The site on this target was a mixed one. Oily side chains ran along its helices, with basic residues on one side and acidic residues on the other, and a short strand lay at the edge. A binder had to cover the oily strip closely while placing charges of the right sign around it, and a side chain that suited one part could clash with its neighbor.

The target was a type II toxin-antitoxin system RelE/ParE family toxin from Alphaproteobacteria, and the sequence used may be only one domain of it. Toxins of this family are normally held in check by a partner antitoxin. The binder was a helical minibinder of 80 residues. All structures and binding effects described here were computed, and none was measured.

Target sequence: MTRALKFRPAARRNVKRLAVFLGEAPESIADALIRKLENETDRLRRTPFIGRPLRDTPLREWITRYGRSAYVIRYTVSDKAVTIVRLWHGKENRPR
Starting binder sequence: MNEEAKKLIKKFKKESKNFKKKARKGEASKKDKEDFLKSFKDLYDSIQKLIPDEKERKKITEMILFELLDAAFVYMEHNQ

Computed backbone of the complex, before any changes:
Amino acid sequence: MTRALKFRPAARRNVKRLAVFLGEAPESIADALIRKLENETDRLRRTPFIGRPLRDTPLREWITRYGRSAYVIRYTVSDKAVTIVRLWHGKENRPR
Amino acid sequence: MNEEAKKLIKKFKKESKNFKKKARKGEASKKDKEDFLKSFKDLYDSIQKLIPDEKERKKITEMILFELLDAAFVYMEHNQ
Repeated sequence: MTRALKFRPAARRNVKRLAVFLGEAPESIADALIRKLENETDRLRRTPFIGRPLRDTPLREWITRYGRSAYVIRYTVSDKAVTIVRLWHGKENRPR
Repeated sequence: MNEEAKKLIKKFKKESKNFKKKARKGEASKKDKEDFLKSFKDLYDSIQKLIPDEKERKKITEMILFELLDAAFVYMEHNQ
């Protein structure tokens, strides 16, 4: 059975900051980014352990690139779900 | 803000609400997603024509991008 994909409230709040970054880019970049995120989160659903484990936490990070930009997906894995905890643009300062 | 732009934004938010409702039920098709994305693109283009002030356009663009991304996350969560 394939794991479900879930988004924590913090990840949904990160969307607002992502929208700010995208609001300074051509409209076509938003479409491409959404498709990239769909593909990457689907990839994490099927192969969840490819992300780098964060020391002393249950968290993993998967870094994905689109053009010259990096996007970080921070997530956890259970038997039933991959849960997206946070999302960042690579230029954002993220807490450890 | 331009009254026509307000009407278009309201329509888009309603479309977003309807799309998310369908997506939460696991009933949103790939075509539903593509149609909603086209609605976003059409609105974006209209805002460029209707809103001459750059600061106002940027604020509106951020708002509609938020709606788009939120809807995309709902779709990804429920249509696997």

In the starting model, helices 2 and 3 of the binder made the interface. On helix 3, L65, F66, L69 and F73 covered the target's oily strip around V15 and A19, A72 touched target I34, and D70 and E77 paired with target R12. On helix 2, K33 and K41 paired with target E38 and D31. This was the first baseline.

The first mutant combined E to D at position 62, M to Y at position 76 and E to L at position 77, all on helix 3. It ranked far lower than the baseline and was dropped. E62 had rested against target V20, M76 against F7 and E38, and E77 had paired with R12 and hydrogen-bonded to the backbone of F7. The mutant's own pose was too uncertain to read contacts from. Leucine at 77 could not have kept the charge pairing, which may have contributed, but the mutations were not separated.

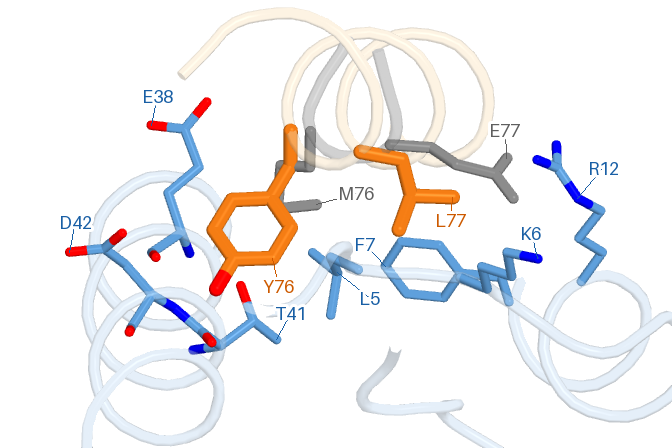
Close-up of M to Y at position 76 and E to L at position 77, laid onto the earlier design's pose, with the old side chains in gray, the new ones in orange and target residues including F7, R12 and E38 in blue. Here and below, any dashes link polar atoms that lie close in one sampled model; the text follows the consensus of the predictions, so the two can differ.

Next came A to I at position 72, in helix 3. Predicted binding was greatly improved, and this mutant became the new baseline. A72 had already touched target I34, and I72 kept that contact with a larger oily side chain, which probably filled the space better. Nearby, F40 now reached target P26, while F66 moved from V15 to V20.

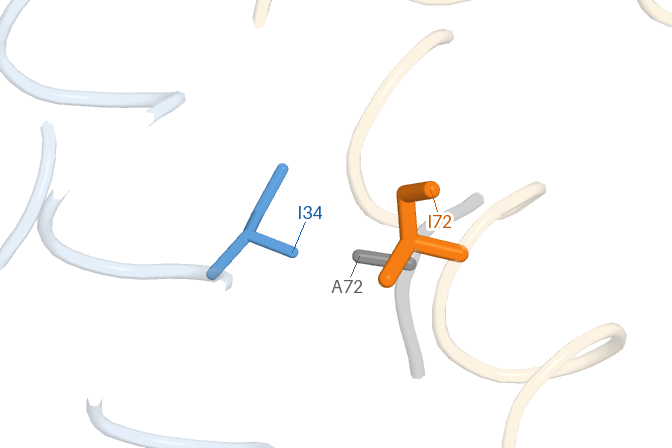
Close-up of A to I at position 72, with target residue I34.

The mutation L to I at position 68, also in helix 3, followed. The mutant strongly underperformed in silico, so the baseline stayed. L68 had made only light contact with target A30 and I34; I68 sat more firmly against I34, yet the whole binder moved in the model. F40 left P26 for I34, and F66 lost V20. The swap kept the size and oiliness but changed the shape, so a poorer fit of the branched side chain was a plausible cause.

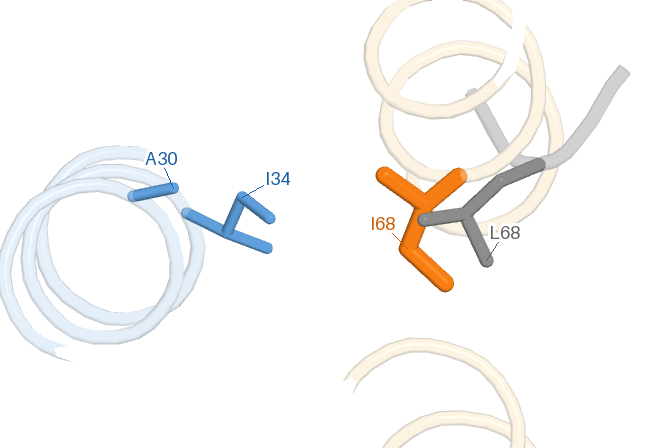
Close-up of L to I at position 68, with target residues A30 and I34.

At position 62, E to I was then tried alone. Its predicted binding was much reduced, and it was not kept. The isoleucine still lay against target V20, as the glutamate had, and K58 even gained a salt bridge with target E24. L69 lost its contact with K16. These changes did not explain so large a drop.

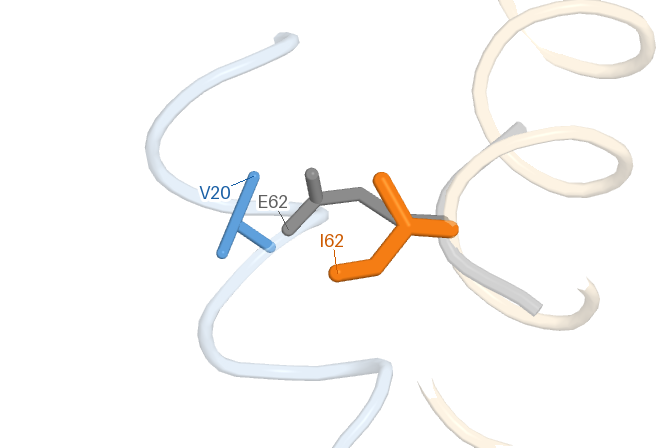
Close-up of E to I at position 62, with target residue V20.

Another mutant joined F to W at position 66, I to Q at position 72 and F to R at position 73. It ranked far below the baseline, which was retained. Before the change, F66 had covered target K16 and V20, I72 had met I34, and F73 had lain against F7, R12 and V15. No reliable pose came out for the mutant. Putting polar Q and charged R where oily side chains had been was a likely burden, though the share of each mutation stayed unknown.

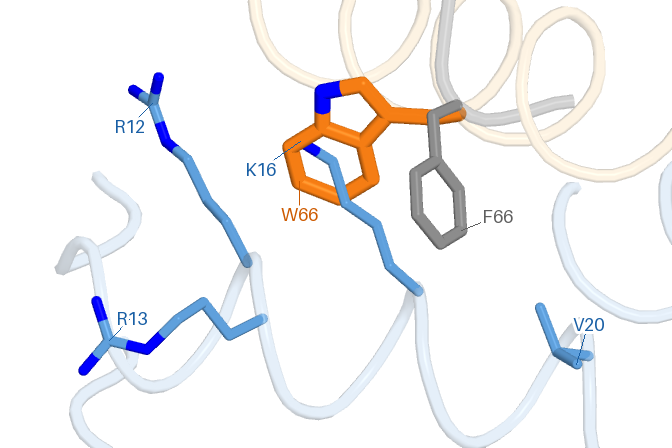
Close-up of F to W at position 66, laid onto the earlier design's pose, with target residues R12, R13, K16 and V20.

Position 70, on the same helix, was changed from D to Y. In silico the mutant underperformed by a wide margin and was set aside. In the baseline, D70 formed a salt bridge with target K16. Y70 lay against R12 instead, and F66 and L69 lost their contacts with V20 and K16. The loss of a negative charge beside these basic residues probably mattered.

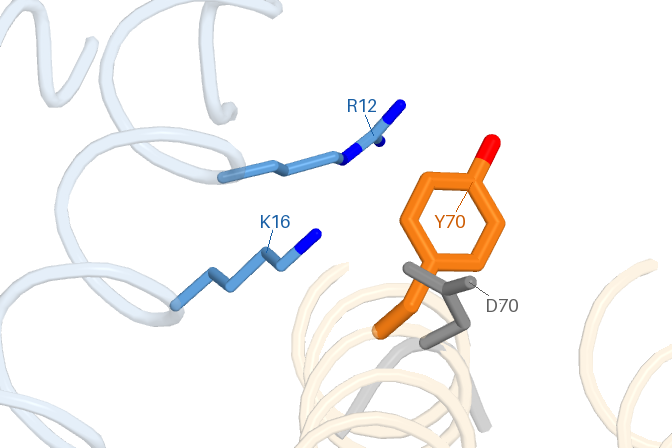
Close-up of D to Y at position 70, with target residues R12 and K16.

The same position was then tested with D to Q. This mutant also ranked lower than the baseline, though by a smaller margin, and was not carried forward. The Q70 side chain hydrogen-bonded to the backbone of target R12, but the salt bridge with K16 was gone. A neutral amide could still form hydrogen bonds, yet it probably could not replace the charge.

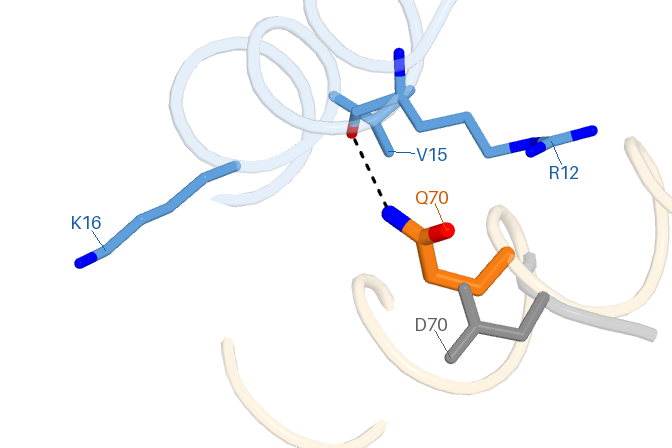
Close-up of D to Q at position 70, with target residues R12, V15 and K16.

In helix 2, L to F at position 37 was the next mutation. Predicted binding was much reduced, and the baseline did not change. L37 had only grazed target I34, while F37 pressed against both I34 and R35. The binder moved as a result, and F40 and Y44 lost P26 while F66 lost V20. The bulkier ring was probably too large to fit without disturbing its neighbors.

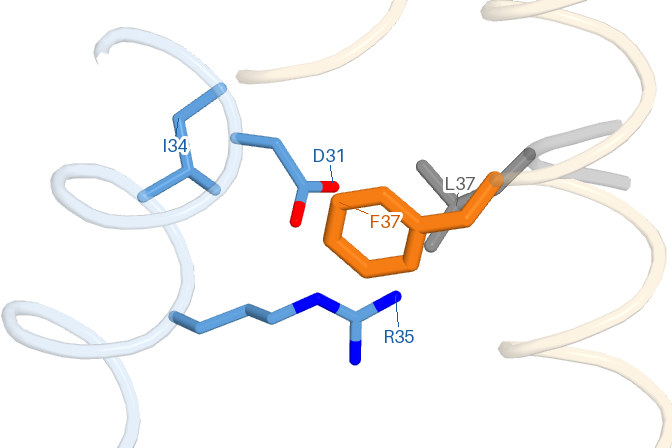
Close-up of L to F at position 37, with target residues D31, I34 and R35.

A further mutant combined E to K at position 27, Y to D at position 44 and Q to M at position 80. It outperformed the baseline in silico and replaced it. Binder position 27, in a loop, had no lasting target contact before or after. Y44 had hydrogen-bonded to the backbone of target E24 and lain against P26 and E27; D44 gave that up and sat near the acidic E27, which looked unfavorable. Q80 had hydrogen-bonded to target R45, whereas M80 lay against E38 and kept a hydrogen bond to R45 through its own backbone. The gain belonged to the group, and the contacts did not show which mutation earned it.

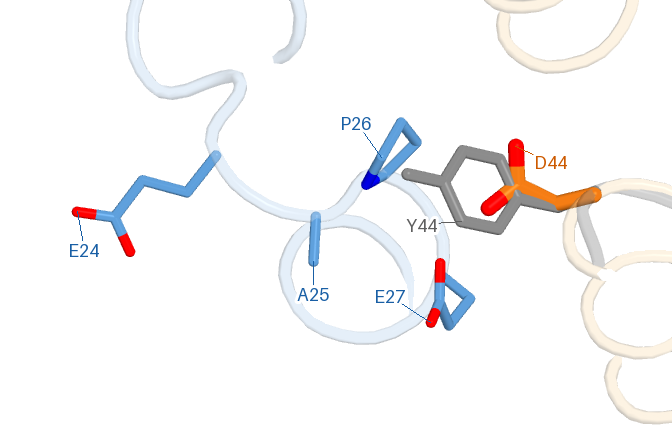
Close-up of Y to D at position 44, with target residues E24, A25, P26 and E27.

Position 70 was revisited with D to N. The mutant ranked far lower, and the baseline held. N70 touched target R12 and V15 only lightly and lost the salt bridge with K16. Asparagine is close to aspartate in size but carries no charge, so the missing charge was again the likeliest reason.

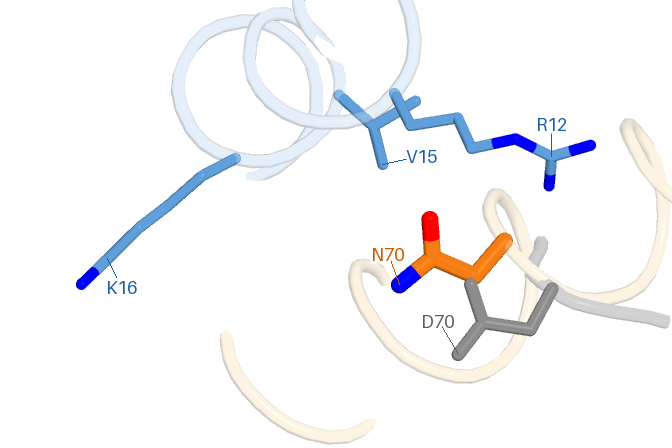
Close-up of D to N at position 70, with target residues R12, V15 and K16.

The next mutant carried K to E at position 38, I to F at position 72 and M to Q at position 80. It underperformed the baseline in silico and was discarded. Binder residue 38 had no lasting target contact in either form. F72 kept I34 and added target E38, while Q80 restored the side-chain hydrogen bond to target R45 and gave up E38. The contacts that appeared did not account for the loss, and the mutations could not be told apart.

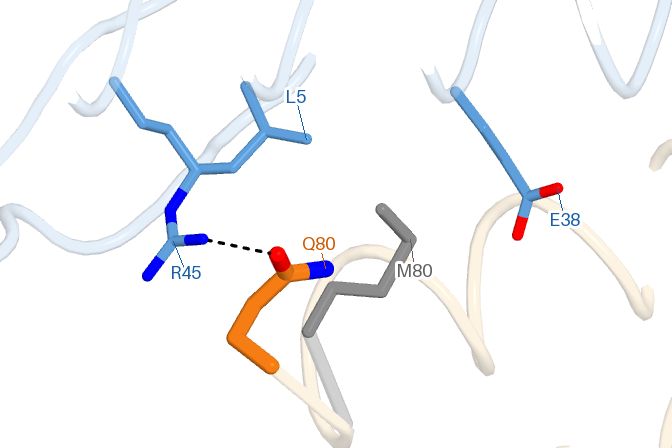
Close-up of M to Q at position 80, with target residues L5, E38 and R45.

L to F at position 68, F to W at position 73 and M to Q at position 80 were then made together. Predicted binding was greatly reduced, and the baseline was kept. F68 reached target A30 as well as I34, but L69 lost I34. W73 still met F7 and R12 but no longer V15, and Q80 again hydrogen-bonded to R45. Larger rings in a closely filled surface may have fitted poorly, though no single mutation could be blamed.

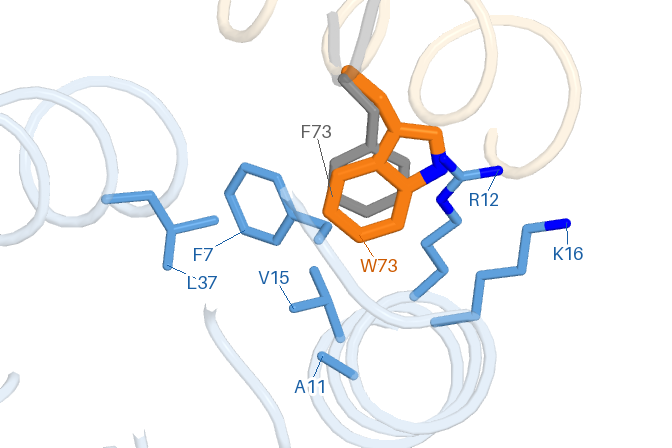
Close-up of F to W at position 73, with target residues including F7, R12 and V15.

In helix 2, D to R at position 45 of the binder was tested next. The mutant ranked higher than the baseline and took its place. Neither D45 nor R45 held a lasting contact with the target. Around them, L37 came to rest on target A30, L65 reached I29, and D44 no longer crowded target E27. Exchanging a negative charge for a positive one near an acidic stretch of the target may have helped, but no direct contact showed it.

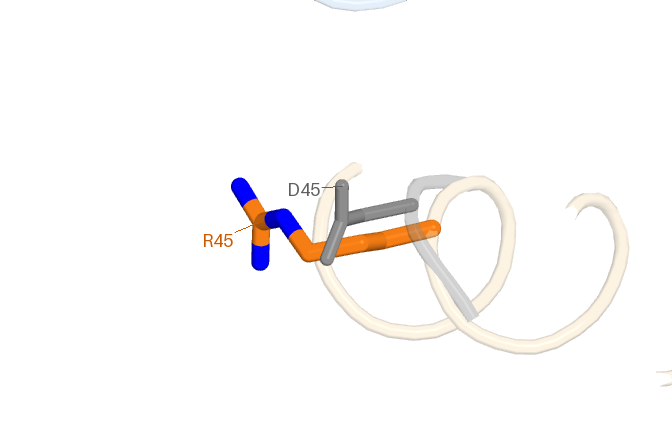
Close-up of D to R at position 45, where no target residue was close enough to be drawn.

M to I at position 76, in helix 3, came after that. Predicted binding was essentially unchanged, and the baseline was not replaced. Both side chains lay against target L5, F7, L37 and E38, and L69 added a contact with V15. Methionine and isoleucine are both oily and similar in bulk, which fitted the even result.

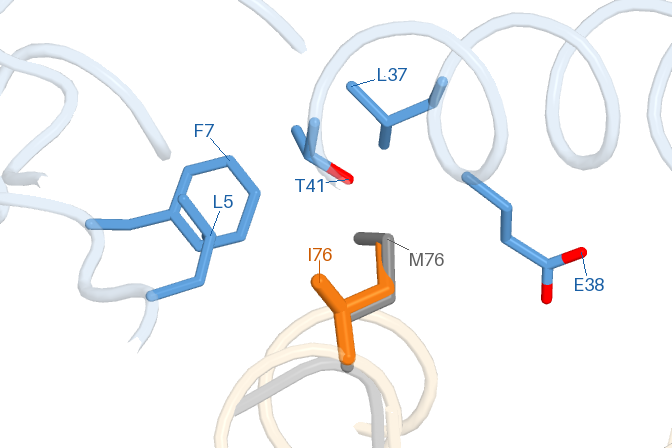
Close-up of M to I at position 76, with target residues L5, F7, L37, E38 and T41.

Another mutant combined K to H at position 33, K to F at position 41 and M to A at position 80. It ranked far lower than the baseline and went no further. K33 had paired with target E38, and H33 kept only a hydrogen bond to it. K41 had paired with D31, but F41 merely lay against D31, E27 and A30. A80 lost the target altogether. Weaker charge pairing with the acidic residues was a probable cause, though the mutations were not isolated.

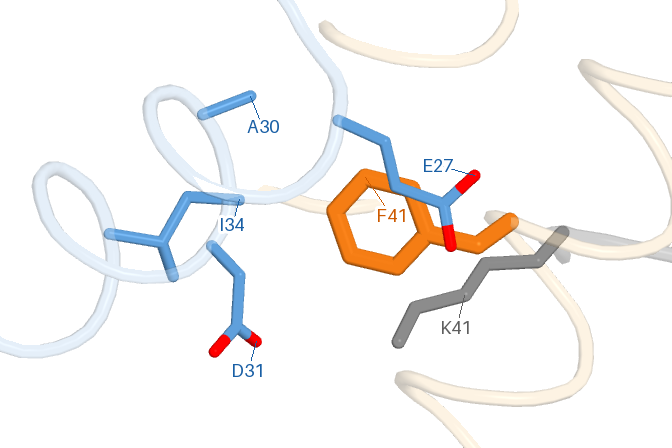
Close-up of K to F at position 41, with target residues E27, A30, D31 and I34.

Position 44, in helix 2, was then changed from D to Q. The mutant fell far short of the baseline in silico and was rejected. D44 had rested against target P26; Q44 turned to E27 instead, while L37 lost A30, F40 lost P26 and L65 lost I29. Removing a negative charge near E27 might have been expected to help, so the contacts left the result only partly explained.

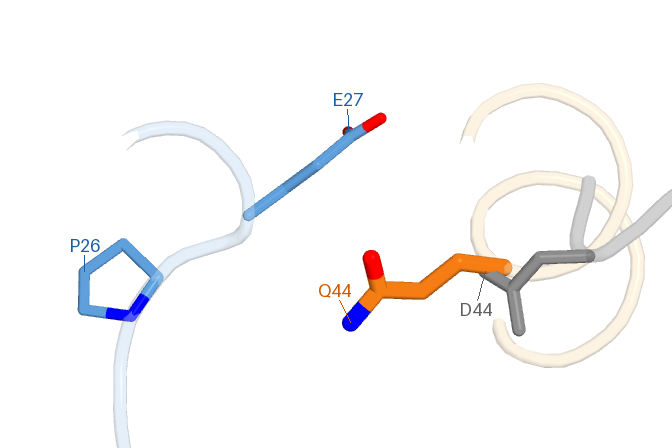
Close-up of D to Q at position 44, with target residues P26 and E27.

The last mutation was Y to F at position 75, in helix 3. It left predicted binding about the same, and the baseline stood. Either ring only brushed target E38, so losing the hydroxyl group probably cost little there.

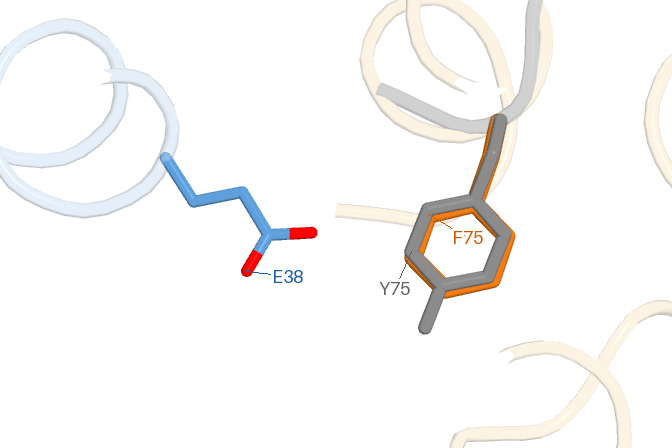
Close-up of Y to F at position 75, with target residue E38.

The best design overall was therefore the mutant that had gained R45. Relative to the start it carried E to K at position 27, Y to D at 44, D to R at 45, A to I at 72 and Q to M at 80. It ranked far higher than the starting design, and its interface was predicted with confidence.

Final binder sequence: MNEEAKKLIKKFKKESKNFKKKARKGKASKKDKEDFLKSFKDLDRSIQKLIPDEKERKKITEMILFELLDAIFVYMEHNM

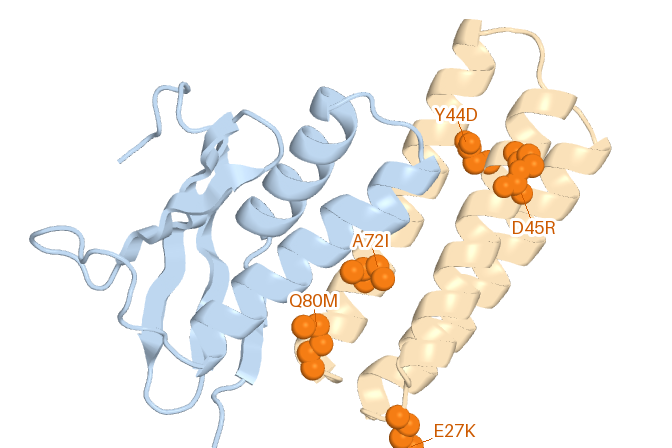
The whole final complex, with the target in pale blue, the binder in pale orange and the side chains that differ from the start as orange spheres.

Taken together, the predictions favored a binder whose third helix laid an oily face on the target and whose charges matched those around it. Position 72 wanted a medium-sized oily side chain against target I34: isoleucine was clearly preferred to alanine, while Q and F appeared only in losing groups. Position 70 wanted aspartate facing R12 and K16, since Y, Q and N all ranked lower. Leucine was favored at 68 over isoleucine and at 37 over phenylalanine, so more contact with I34 was not enough by itself. Position 62 favored glutamate over isoleucine for reasons the contacts did not show.

Some positions were more forgiving. M or I served equally at 76, as did Y or F at 75. At 45, arginine was favored over aspartate without touching the target, and at 44 aspartate was favored over glutamine, although its advantage over the original tyrosine was never tested alone.

Other lessons stayed tentative because their mutations came in groups. Lysines at 33 and 41 suited the acidic E38 and D31, phenylalanines at 66 and 73 suited the oily strip, and glutamate at 77 suited R12 and the backbone of F7. Methionine at 80 belonged to a winning group, but its own share was unknown. The changes to avoid were those that removed the negative charge at 70, or that forced a bulkier ring in at 37.